# Mutating a helical minibinder against a bacterial DUF3052 protein

The target was a bacterial DUF3052 domain-containing protein, possibly just one domain of it. The binding site covered the face of a helix, a short strand and the neighboring loops, with nonpolar side chains sitting among charged ones.

Target sequence: MALAAAGYSDTPLPAKLGLKDGMVAAFIALPPELDELADAVNFAQVDRLAEWSAISGSLKYDAVHAFTRQRAEIEDRLGDVETAIKRDGMVWVSWPKKASKVPTDVTEDVIRAEALKRDLVDVKVAAVNEIWSGLKLVIRKDRR

Starting binder sequence: MSPEERLRARLRKALSDYKRYVKGGGDKDARDSLYDQIAEARAAALKELPKAEVHRIIDEVLQ

Modelled complex:
């Protein structure tokens, strides 16, 4: 279980998400109201991808943050995201909170099940903003 | 119990243990051990059972 230090008002969002200067990052389907995340630190490179199908490459990213309202996108493409991150990289998958009233078939358990079909493990949950929750995934330690 | 039933039972147990950990909390070493048990059970099951069935079990336990 993640420690309680992940409160919204106490930690700036980029720090909460573990974003650091020098990272190579991708943002998939980044909502317009969160566009500033892609400029939040001095990234070495940022790829802004409109859709999950655009992710490519192998061992490329320190961080990927992917947004979705449909479980099919995770089912179809989380493997490609896993391939695209460095072995010590991270993935944040974000989906709408129930309170946001945004329609979705994604839940935290859906994301966890998809991760556990692969070599990804969930390590932290956080609110990204009033609409979006996030679940942080990393490659299991013994596969590194 | 057949070998296939044993593989399914092992996978379901490892997933159930992890699900309980997620709901109840725990330390990092417990999480790493539970995840390793899932990965081992999944790998063993994939050697003998269809991938679709293994993934269905994961979905069923974790929802």
């Amino acid at each position: 279980m993640a420690l309680a230090a992940a409160g919204y008002s106490d930690t700036p969002l980029p720090a909460k998400l573990g974003l650091k200067d020098g990272m190579v990052a991708a943002f998939i389907a980044l909502p317009p109201e969160l566009d500033e995340l892609a400029d939040a630190v001095n990234f070495a490179q940022v790829d802004r991808l409109a859709e999950w199908s655009a992710i490519s490459g192998s061992l490329k990213y320190d961080a990927v943050h992917a947004f979705t309202r449909q479980r099919a996108e995770i089912e179809d493409r989380l493997g490609d995201v896993e391939t695209a991150i460095k072995r010590d990289g991270m993935v944040w998958v974000s989906w709408p909170k129930k309170a946001s009233k945004v329609p979705t078939d994604v839940t935290e358990d859906v994301i966890r099940a998809e991760a556990l079909k692969r070599d990804l493990v969930d390590v932290k949950v956080a609110a990204v903003n009033e609409i979006w929750s996030g679940l942080k995934l990393v490659i299991r330690k013994d596969r590194r | 119990m057949s070998p296939e039933e044993r593989l399914r039972a092992r996978l379901r147990k490892a997933l159930s243990d992890y699900k309980r950990y997620v709901k109840g909390g725990g330390d990092k070493d417990a999480r790493d051990s539970l995840y390793d048990q899932i990965a081992e059970a999944r790998a063993a099951a994939l050697k003998e059972l269809p991938k679709a069935e293994v993934h269905r079990i994961i979905d069923e336990v974790l929802q």

The binder had three helices and 63 residues, so any residue numbered above 63 here belongs to the target. From helix 1, Y18 lay against target R112 and L116 and hydrogen-bonded to D122. From helix 2, Y35 covered L116 and V121, while D32, D36 and R42 formed salt bridges with K141, R140 and D119, respectively. Helix 3 ran along the target helix through H55, I58, D59 and L62.

All structures and binding effects described here were computed, and none was measured. Each mutant was built from and compared with the parent, meaning the best design up to that point.

## Y18I, G26M and K28D

The combination of Y18I, G26M and K28D was predicted to be neutral, and the parent was kept. Isoleucine lost the tyrosine's contacts with target R112, L116 and D122, D28 removed a positive charge near K141, and loop residue M26 found no lasting partner. The binder also docked differently, so this result did not show that Y18 was dispensable in the original arrangement.

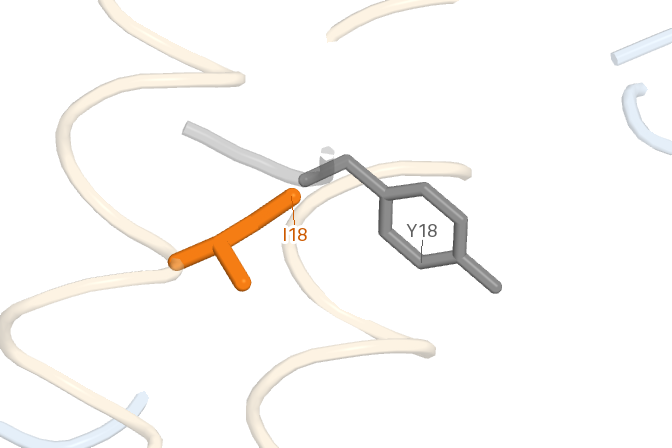
Y18I, with the old binder laid onto the new pose and no target residue near enough to draw; close-ups show old side chains in gray, new ones in orange and target residues in blue. In every panel, a dashed line is a polar contact in that particular model; a bond that most other predictions lack is treated as absent in the text.

## Y21T, R31H, L62F and Q63K

With Y21T, R31H, L62F and Q63K, predicted affinity decreased sharply, and the complex could not be modelled reliably. In the parent, L62 rested on target R112, A113 and L116, while the other three positions made little or no contact. A phenyl ring may have been too bulky at 62, but there was no dependable structure to check that against.

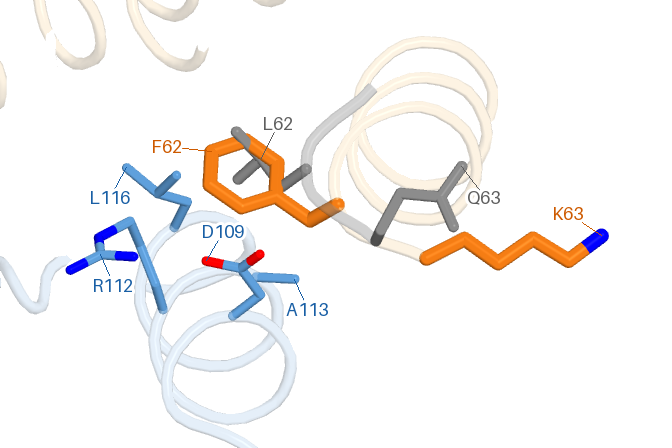
L62F and Q63K beside target D109, R112, A113 and L116.

## D32E, D59R and Q63F

The mutant carrying D32E, D59R and Q63F was expected to be a much weaker binder, and its placement on the target was uncertain. The parent's D32 and D59 had paired with target K141 and K117. Glutamate preserved the charge at 32, whereas arginine reversed it at 59. Repulsion from K117 was therefore a plausible cause, although D59R was not tested alone.

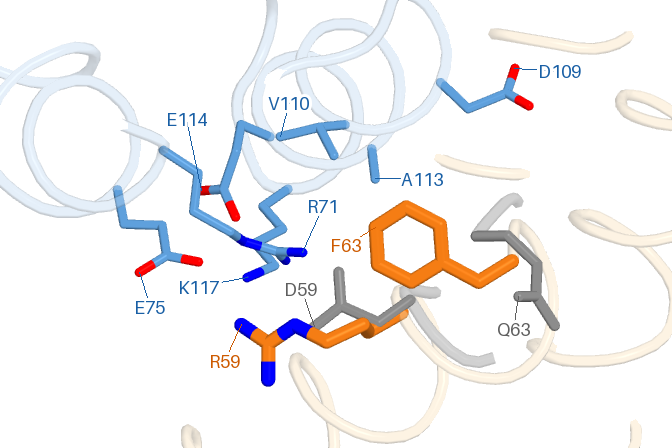
Q63F and D59R with target residues including R71, V110, E114 and K117.

## M1Q, V22I and D36P

Together, M1Q, V22I and D36P were predicted to be beneficial, and this mutant became the parent. On helix 1, the longer I22 settled against target R112, which valine had only grazed. On helix 2, P36 gave up a salt bridge to R140 but also removed a negative charge near D142. Q1 stayed out of the interface.

Other contacts shifted too. Y35 moved its backbone hydrogen bond from target R118 to D122, I38 came to rest on L116, and L62 left R112. The gain could not be assigned to any single mutation.

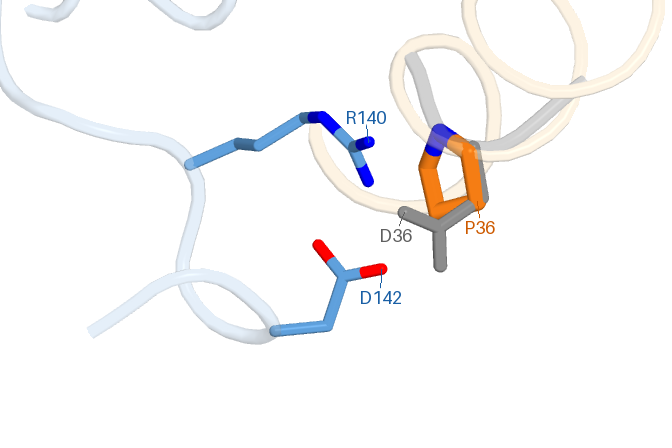
D36P next to target R140 and D142.

## I22V, R31A, Y35F and H55E

Predicted affinity decreased with I22V, R31A, Y35F and H55E. F35 still covered target L116 and V121 but, lacking the hydroxyl, made no hydrogen bonds to D122. V22 drew back from R112, A31 lost a faint contact with the strand, and E55 stayed on K117. The D32 bridge to K141 and the I38 contact with L116 also disappeared, so several small losses may have added up.

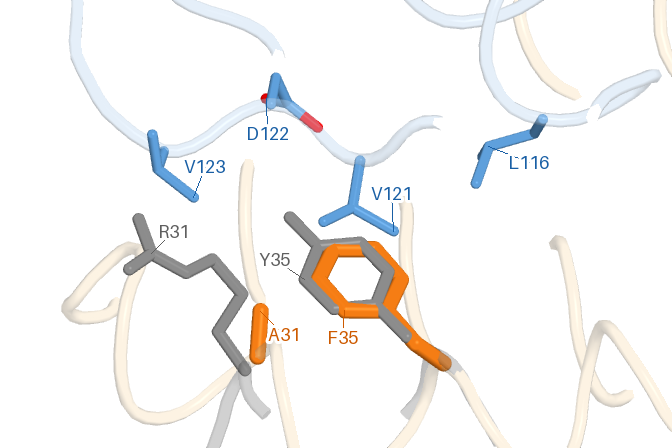
Y35F and R31A with target L116, V121, D122 and V123.

## A52D, H55E and D59E

The helix 3 mutations A52D, H55E and D59E were predicted to be strongly deleterious. Locally, little changed: D52 made no stable contact, E55 lay against target K117, and E59 kept the bridge to that lysine. Elsewhere I58 gained L116, but D32 lost K141, Y35 lost L116 and Q63 lost a hydrogen bond to R71. Extra negative charge on a helix passing target E114 may have shifted the binder, though the contacts did not clearly explain so large a drop.

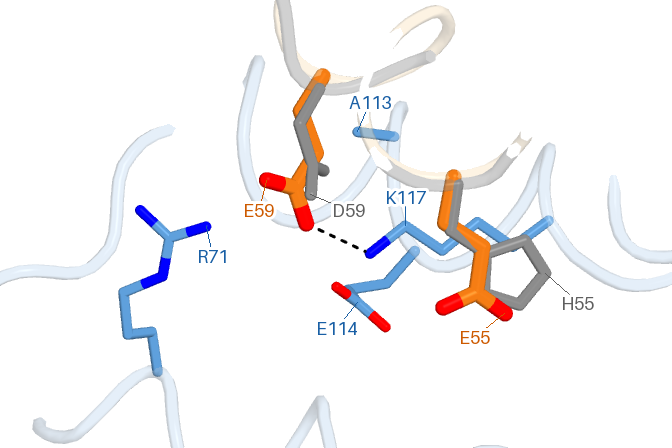
D59E and H55E with target R71, A113, E114 and K117.

## Y18H, R31M, R42W and H55W

Introducing Y18H, R31M, R42W and H55W caused a large decrease in predicted affinity and left no trustworthy model of the complex. The parent's R42, on helix 2, had donated hydrogen bonds to the backbone of target L116 and R118 and paired with D119. Arginine suits the exposed carbonyls at the end of a helix, and tryptophan could hardly have reproduced that network. Y18 and H55 were interface residues too, so the cause may have been shared.

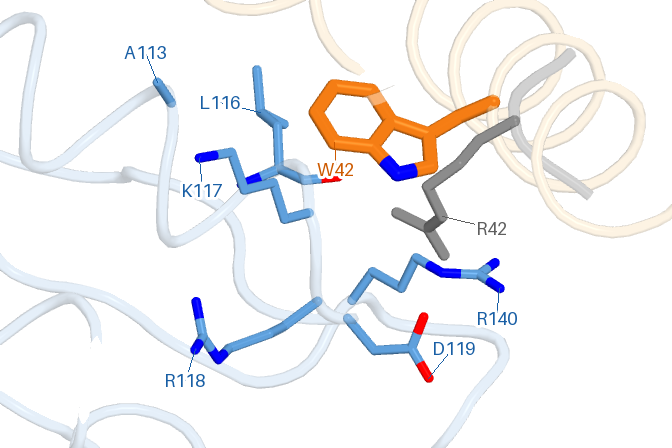
R42W near target L116, K117, R118 and D119, with the mutant laid onto the parent's pose.

## Y18D, H55Y, I58E and D59Y

Y18D, H55Y, I58E and D59Y were also predicted to be strongly deleterious, with no convincing docking arrangement. Judging from the parent, D18 would have put an acid near target D122, E58 would have pressed a charge against A113, and Y59 would have forfeited the salt bridge to K117. Any of these could have contributed.

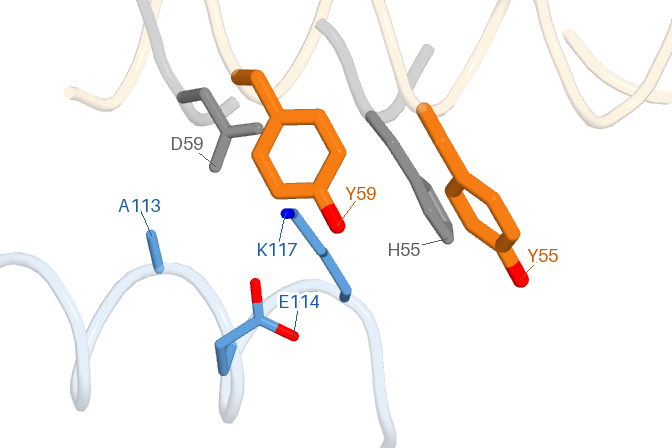
D59Y and H55Y near target A113, E114 and K117, with the mutant laid onto the parent's pose.

## Y35I and I58V

Y35I with I58V left predicted affinity about the same, so the parent stayed. I35 kept target V121 and reached R140, but gave up L116 and the hydrogen bonds to D122. V58 still touched A113 and K117. Y18, D32 and I38 each lost an interaction, while binder R31 engaged both the backbone and the carboxylate of D122. That handover may have compensated for the missing tyrosine.

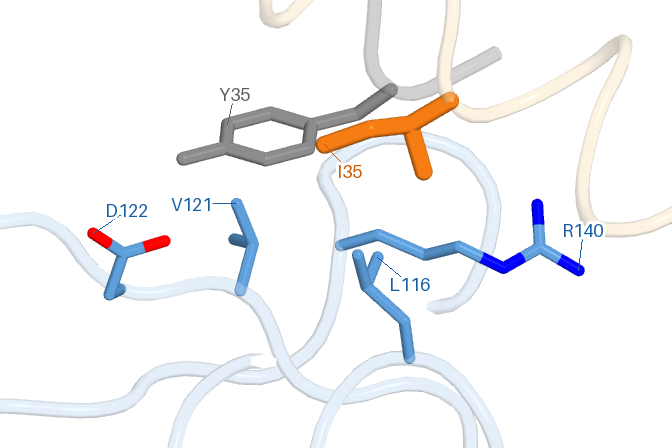
Y35I among target L116, V121, D122 and R140.

## R31V, L62H and Q63D

R31V, L62H and Q63D gave what was expected to be a far weaker binder. H62 lost target L116 and sat against D109, R112 and A113 instead. At the C-terminus, D63 lost the glutamine's hydrogen bond to R71 and its contacts with D109 and V110, while V31 only brushed V121. A polar ring at a nonpolar spot and an acid near D109 were both likely liabilities, which a new bridge from binder K19 to D109 did not offset.

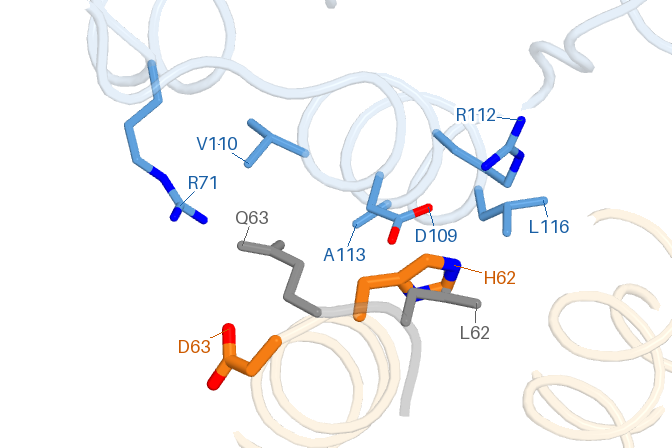
L62H and Q63D with target R71, D109, V110, R112, A113 and L116.

## I22R and I58Y

The pair I22R and I58Y was predicted to be deleterious. R22 gained a salt bridge to target D122 but brought its positive charge close to R112. Y58 hydrogen-bonded to the L116 backbone and lay on L116 and K117, leaving A113, and binder Y35 lost its bond to the D122 backbone. Repulsion or the extra bulk may have outweighed the new polar interactions.

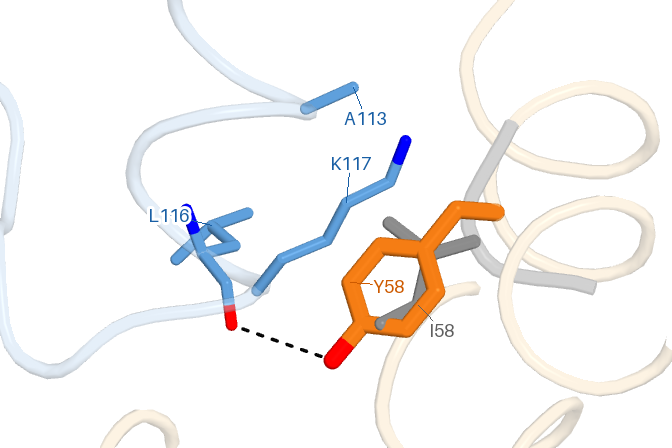
I58Y against target A113, L116 and K117.

## D27G, Y35Q, K51P and H55E

Predicted affinity decreased greatly with D27G, Y35Q, K51P and H55E. Q35 retained target V121 and the D122 backbone bond but lost L116, and E55 remained on K117. Binder I38 also left L116, and R42 exchanged its backbone bonds to L116 and R118 for bonding to K117. R31 gained a bridge to D122 while approaching R112. Neither G27 nor P51 held a target contact, although proline could have disturbed helix 3. The loosened grip around L116 was one possible explanation.

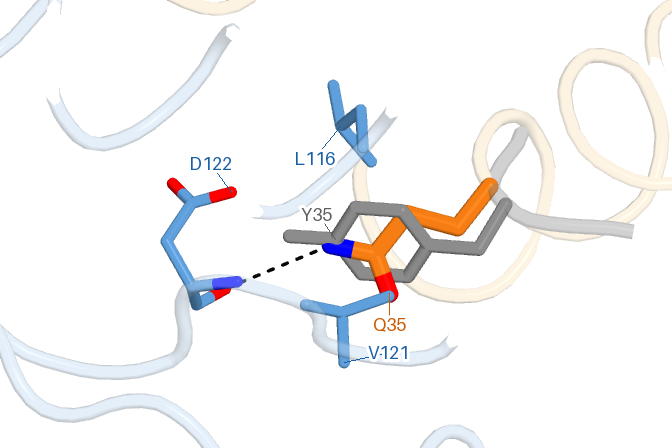
Y35Q with target L116, V121 and D122.

## G26Y, Y35L, P36D and L62I

Predicted affinity increased with G26Y, Y35L, P36D and L62I, and all four were carried forward. I62 added target R112 to the existing contacts with A113 and L116, and neighboring I58 gained L116, although Y18 lost R112. L35 touched only V121, with R31 taking over the D122 backbone bond, as it had alongside I35.

Y26 made no lasting contact, and the restored D36 sat near target D142 without regaining its salt bridge. A closer fit of helix 3 was a reasonable explanation, but no mutation was isolated.

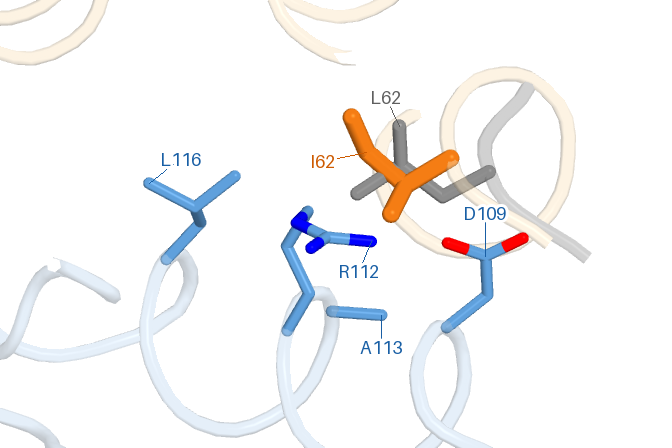
L62I beside target D109, R112, A113 and L116.

## I22V and H55D

I22V and H55D together were predicted to be neutral and were not kept. This time valine still reached target R112, and D55 lay against K117 as histidine had. R31 lost its bond to the D122 backbone, Y18 gained packing against D122, and R42 switched a backbone bond from L116 to K117. An acid was thus tolerated at 55, a reason for caution in blaming H55E for the earlier losses.

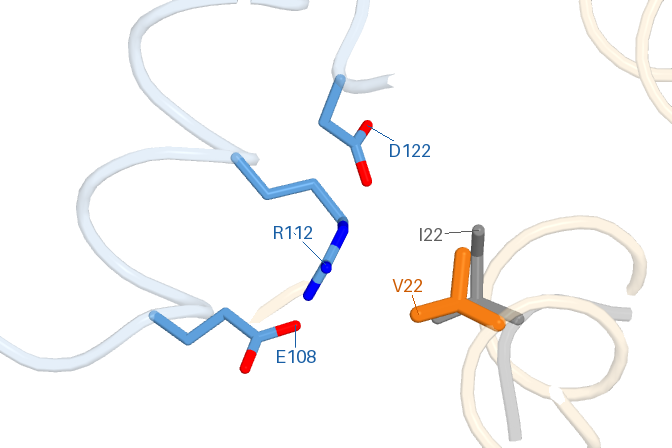
I22V near target E108, R112 and D122.

## D32Y, A39S and Q63K

With D32Y, A39S and Q63K, the mutant was expected to be a weaker binder. Y32 lost the salt bridge to target K141, and S39 replaced nonpolar contact with R140 by a hydrogen bond. K63 paired with E75 and E114, but lost the hydrogen bond to R71 and sat near the positive charges of R71 and K117. Neutral glutamine may have suited this patch of mixed charge better.

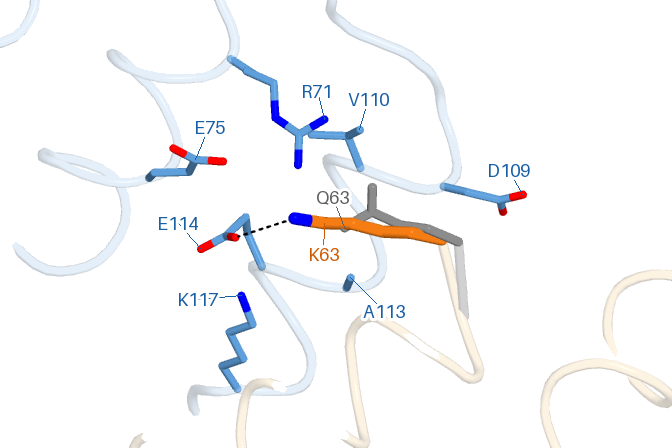
Q63K among target residues including R71, E75, E114 and K117.

## D27G and A39H

D27G plus A39H was predicted to be beneficial, making this the new parent. On helix 2, H39 leaned on target R140 as alanine had, plausibly offering the arginine more surface with its ring. G27 had no steady contact, though glycine could have eased the loop between helices 1 and 2. R42 lost its packing with K117 and Q63 its packing with D109, so the contacts alone did not account for the gain.

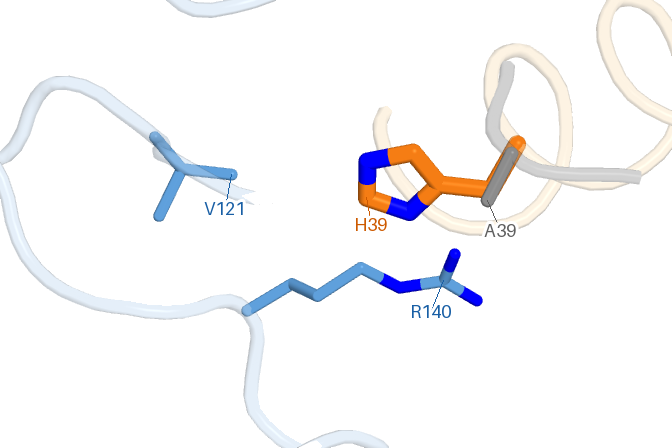
A39H next to target V121 and R140.

## Y18H and H55W

Y18H and H55W were predicted to be highly deleterious. The binder moved to a different position, in which H18 had none of the tyrosine's contacts with target R112, L116 and D122, and W55 no longer met K117. Both mutations had appeared in the R42W mutant, so that earlier drop need not have come from losing R42. Their individual effects remained unresolved.

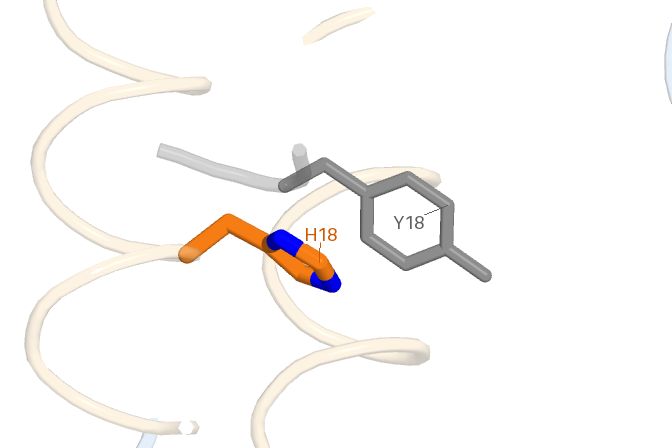
Y18H, with the old binder laid onto the new pose and no target residue close enough to show.

## K19Y, I38M and I62Y

K19Y, I38M and I62Y decreased predicted affinity. On helix 1, Y19 gained packing and a hydrogen bond with target D109, and on helix 2, M38 kept L116. Y62 retained R112 and L116 but lost A113, while I58 slipped off L116 and Q63 off A113. The large ring may have propped helix 3 away from the target helix.

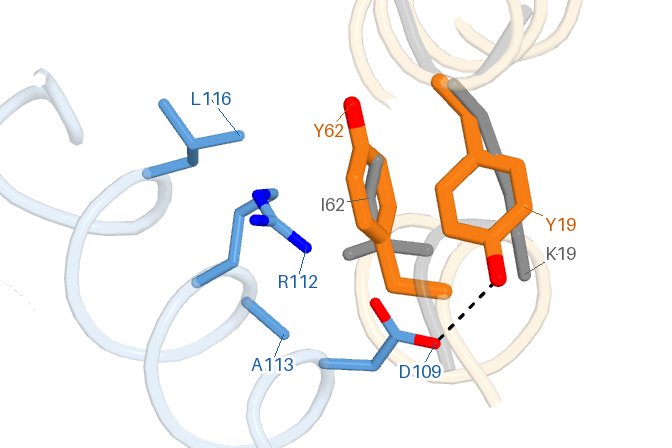
I62Y and K19Y with target D109, R112, A113 and L116.

## D32Y, L35R, I38V and H39Y

The set D32Y, L35R, I38V and H39Y was predicted to be deleterious. R35 kept target V121 and bonded to the D122 backbone, but R31 lost that same bond along with its V123 contact. The shorter V38 scarcely reached L116. Y39 touched both V121 and R140, and Y32 gave up only a marginal contact with K141. Competition between the binder's arginines and thinner coverage of L116 were both possible causes.

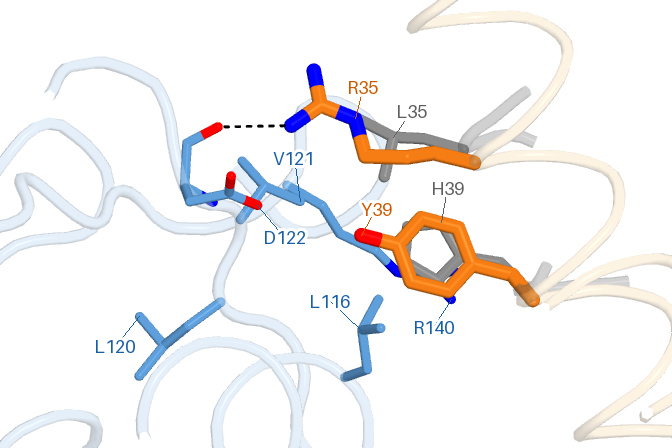
H39Y and L35R with target L116, L120, V121, D122 and R140.

## The resulting design and what the target wants

The best design was the parent established by D27G and A39H. It differed from the start by M1Q, V22I, G26Y, D27G, Y35L, A39H and L62I, with position 36 back at aspartate. It was expected to be a much stronger binder than the starting design, and its interface was modelled with confidence.

Final binder sequence: QSPEERLRARLRKALSDYKRYIKGGYGKDARDSLLDQIHEARAAALKELPKAEVHRIIDEVIQ

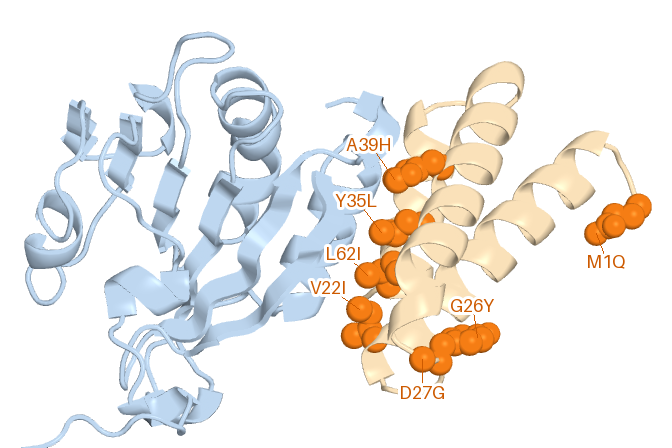
The whole final complex, with the target in pale blue, the binder in pale orange and side chains that differ from the start as orange spheres.

The predictions favored compact aliphatic side chains over the target's nonpolar center: I58 and I62 on A113 and L116, I38 on L116, and L35 on V121. Isoleucine at 35 and valine at 58 were tolerated together, and position 35 appeared not to need a hydroxyl when R31 bonded to the D122 backbone. Isoleucine or valine at 22 could lie against R112.

Around that center, they favored Y18 spanning target R112, L116 and D122, and R42 holding D119 and the backbone at the end of the target helix. H39 on R140, H55 and an acidic D59 on K117, and a neutral Q63 bonded to R71 completed the rim.

They disfavored mutants with aromatic or polar residues at 58 or 62, loss of the acid at 59, a charge at 63, or histidine or aspartate at 18. New salt bridges that brought like charges together gave no predicted gain. Since every mutant combined mutations, these preferences are inferences, but they point toward covering L116 and its neighbors snugly and checking each added charge against all the target charges nearby.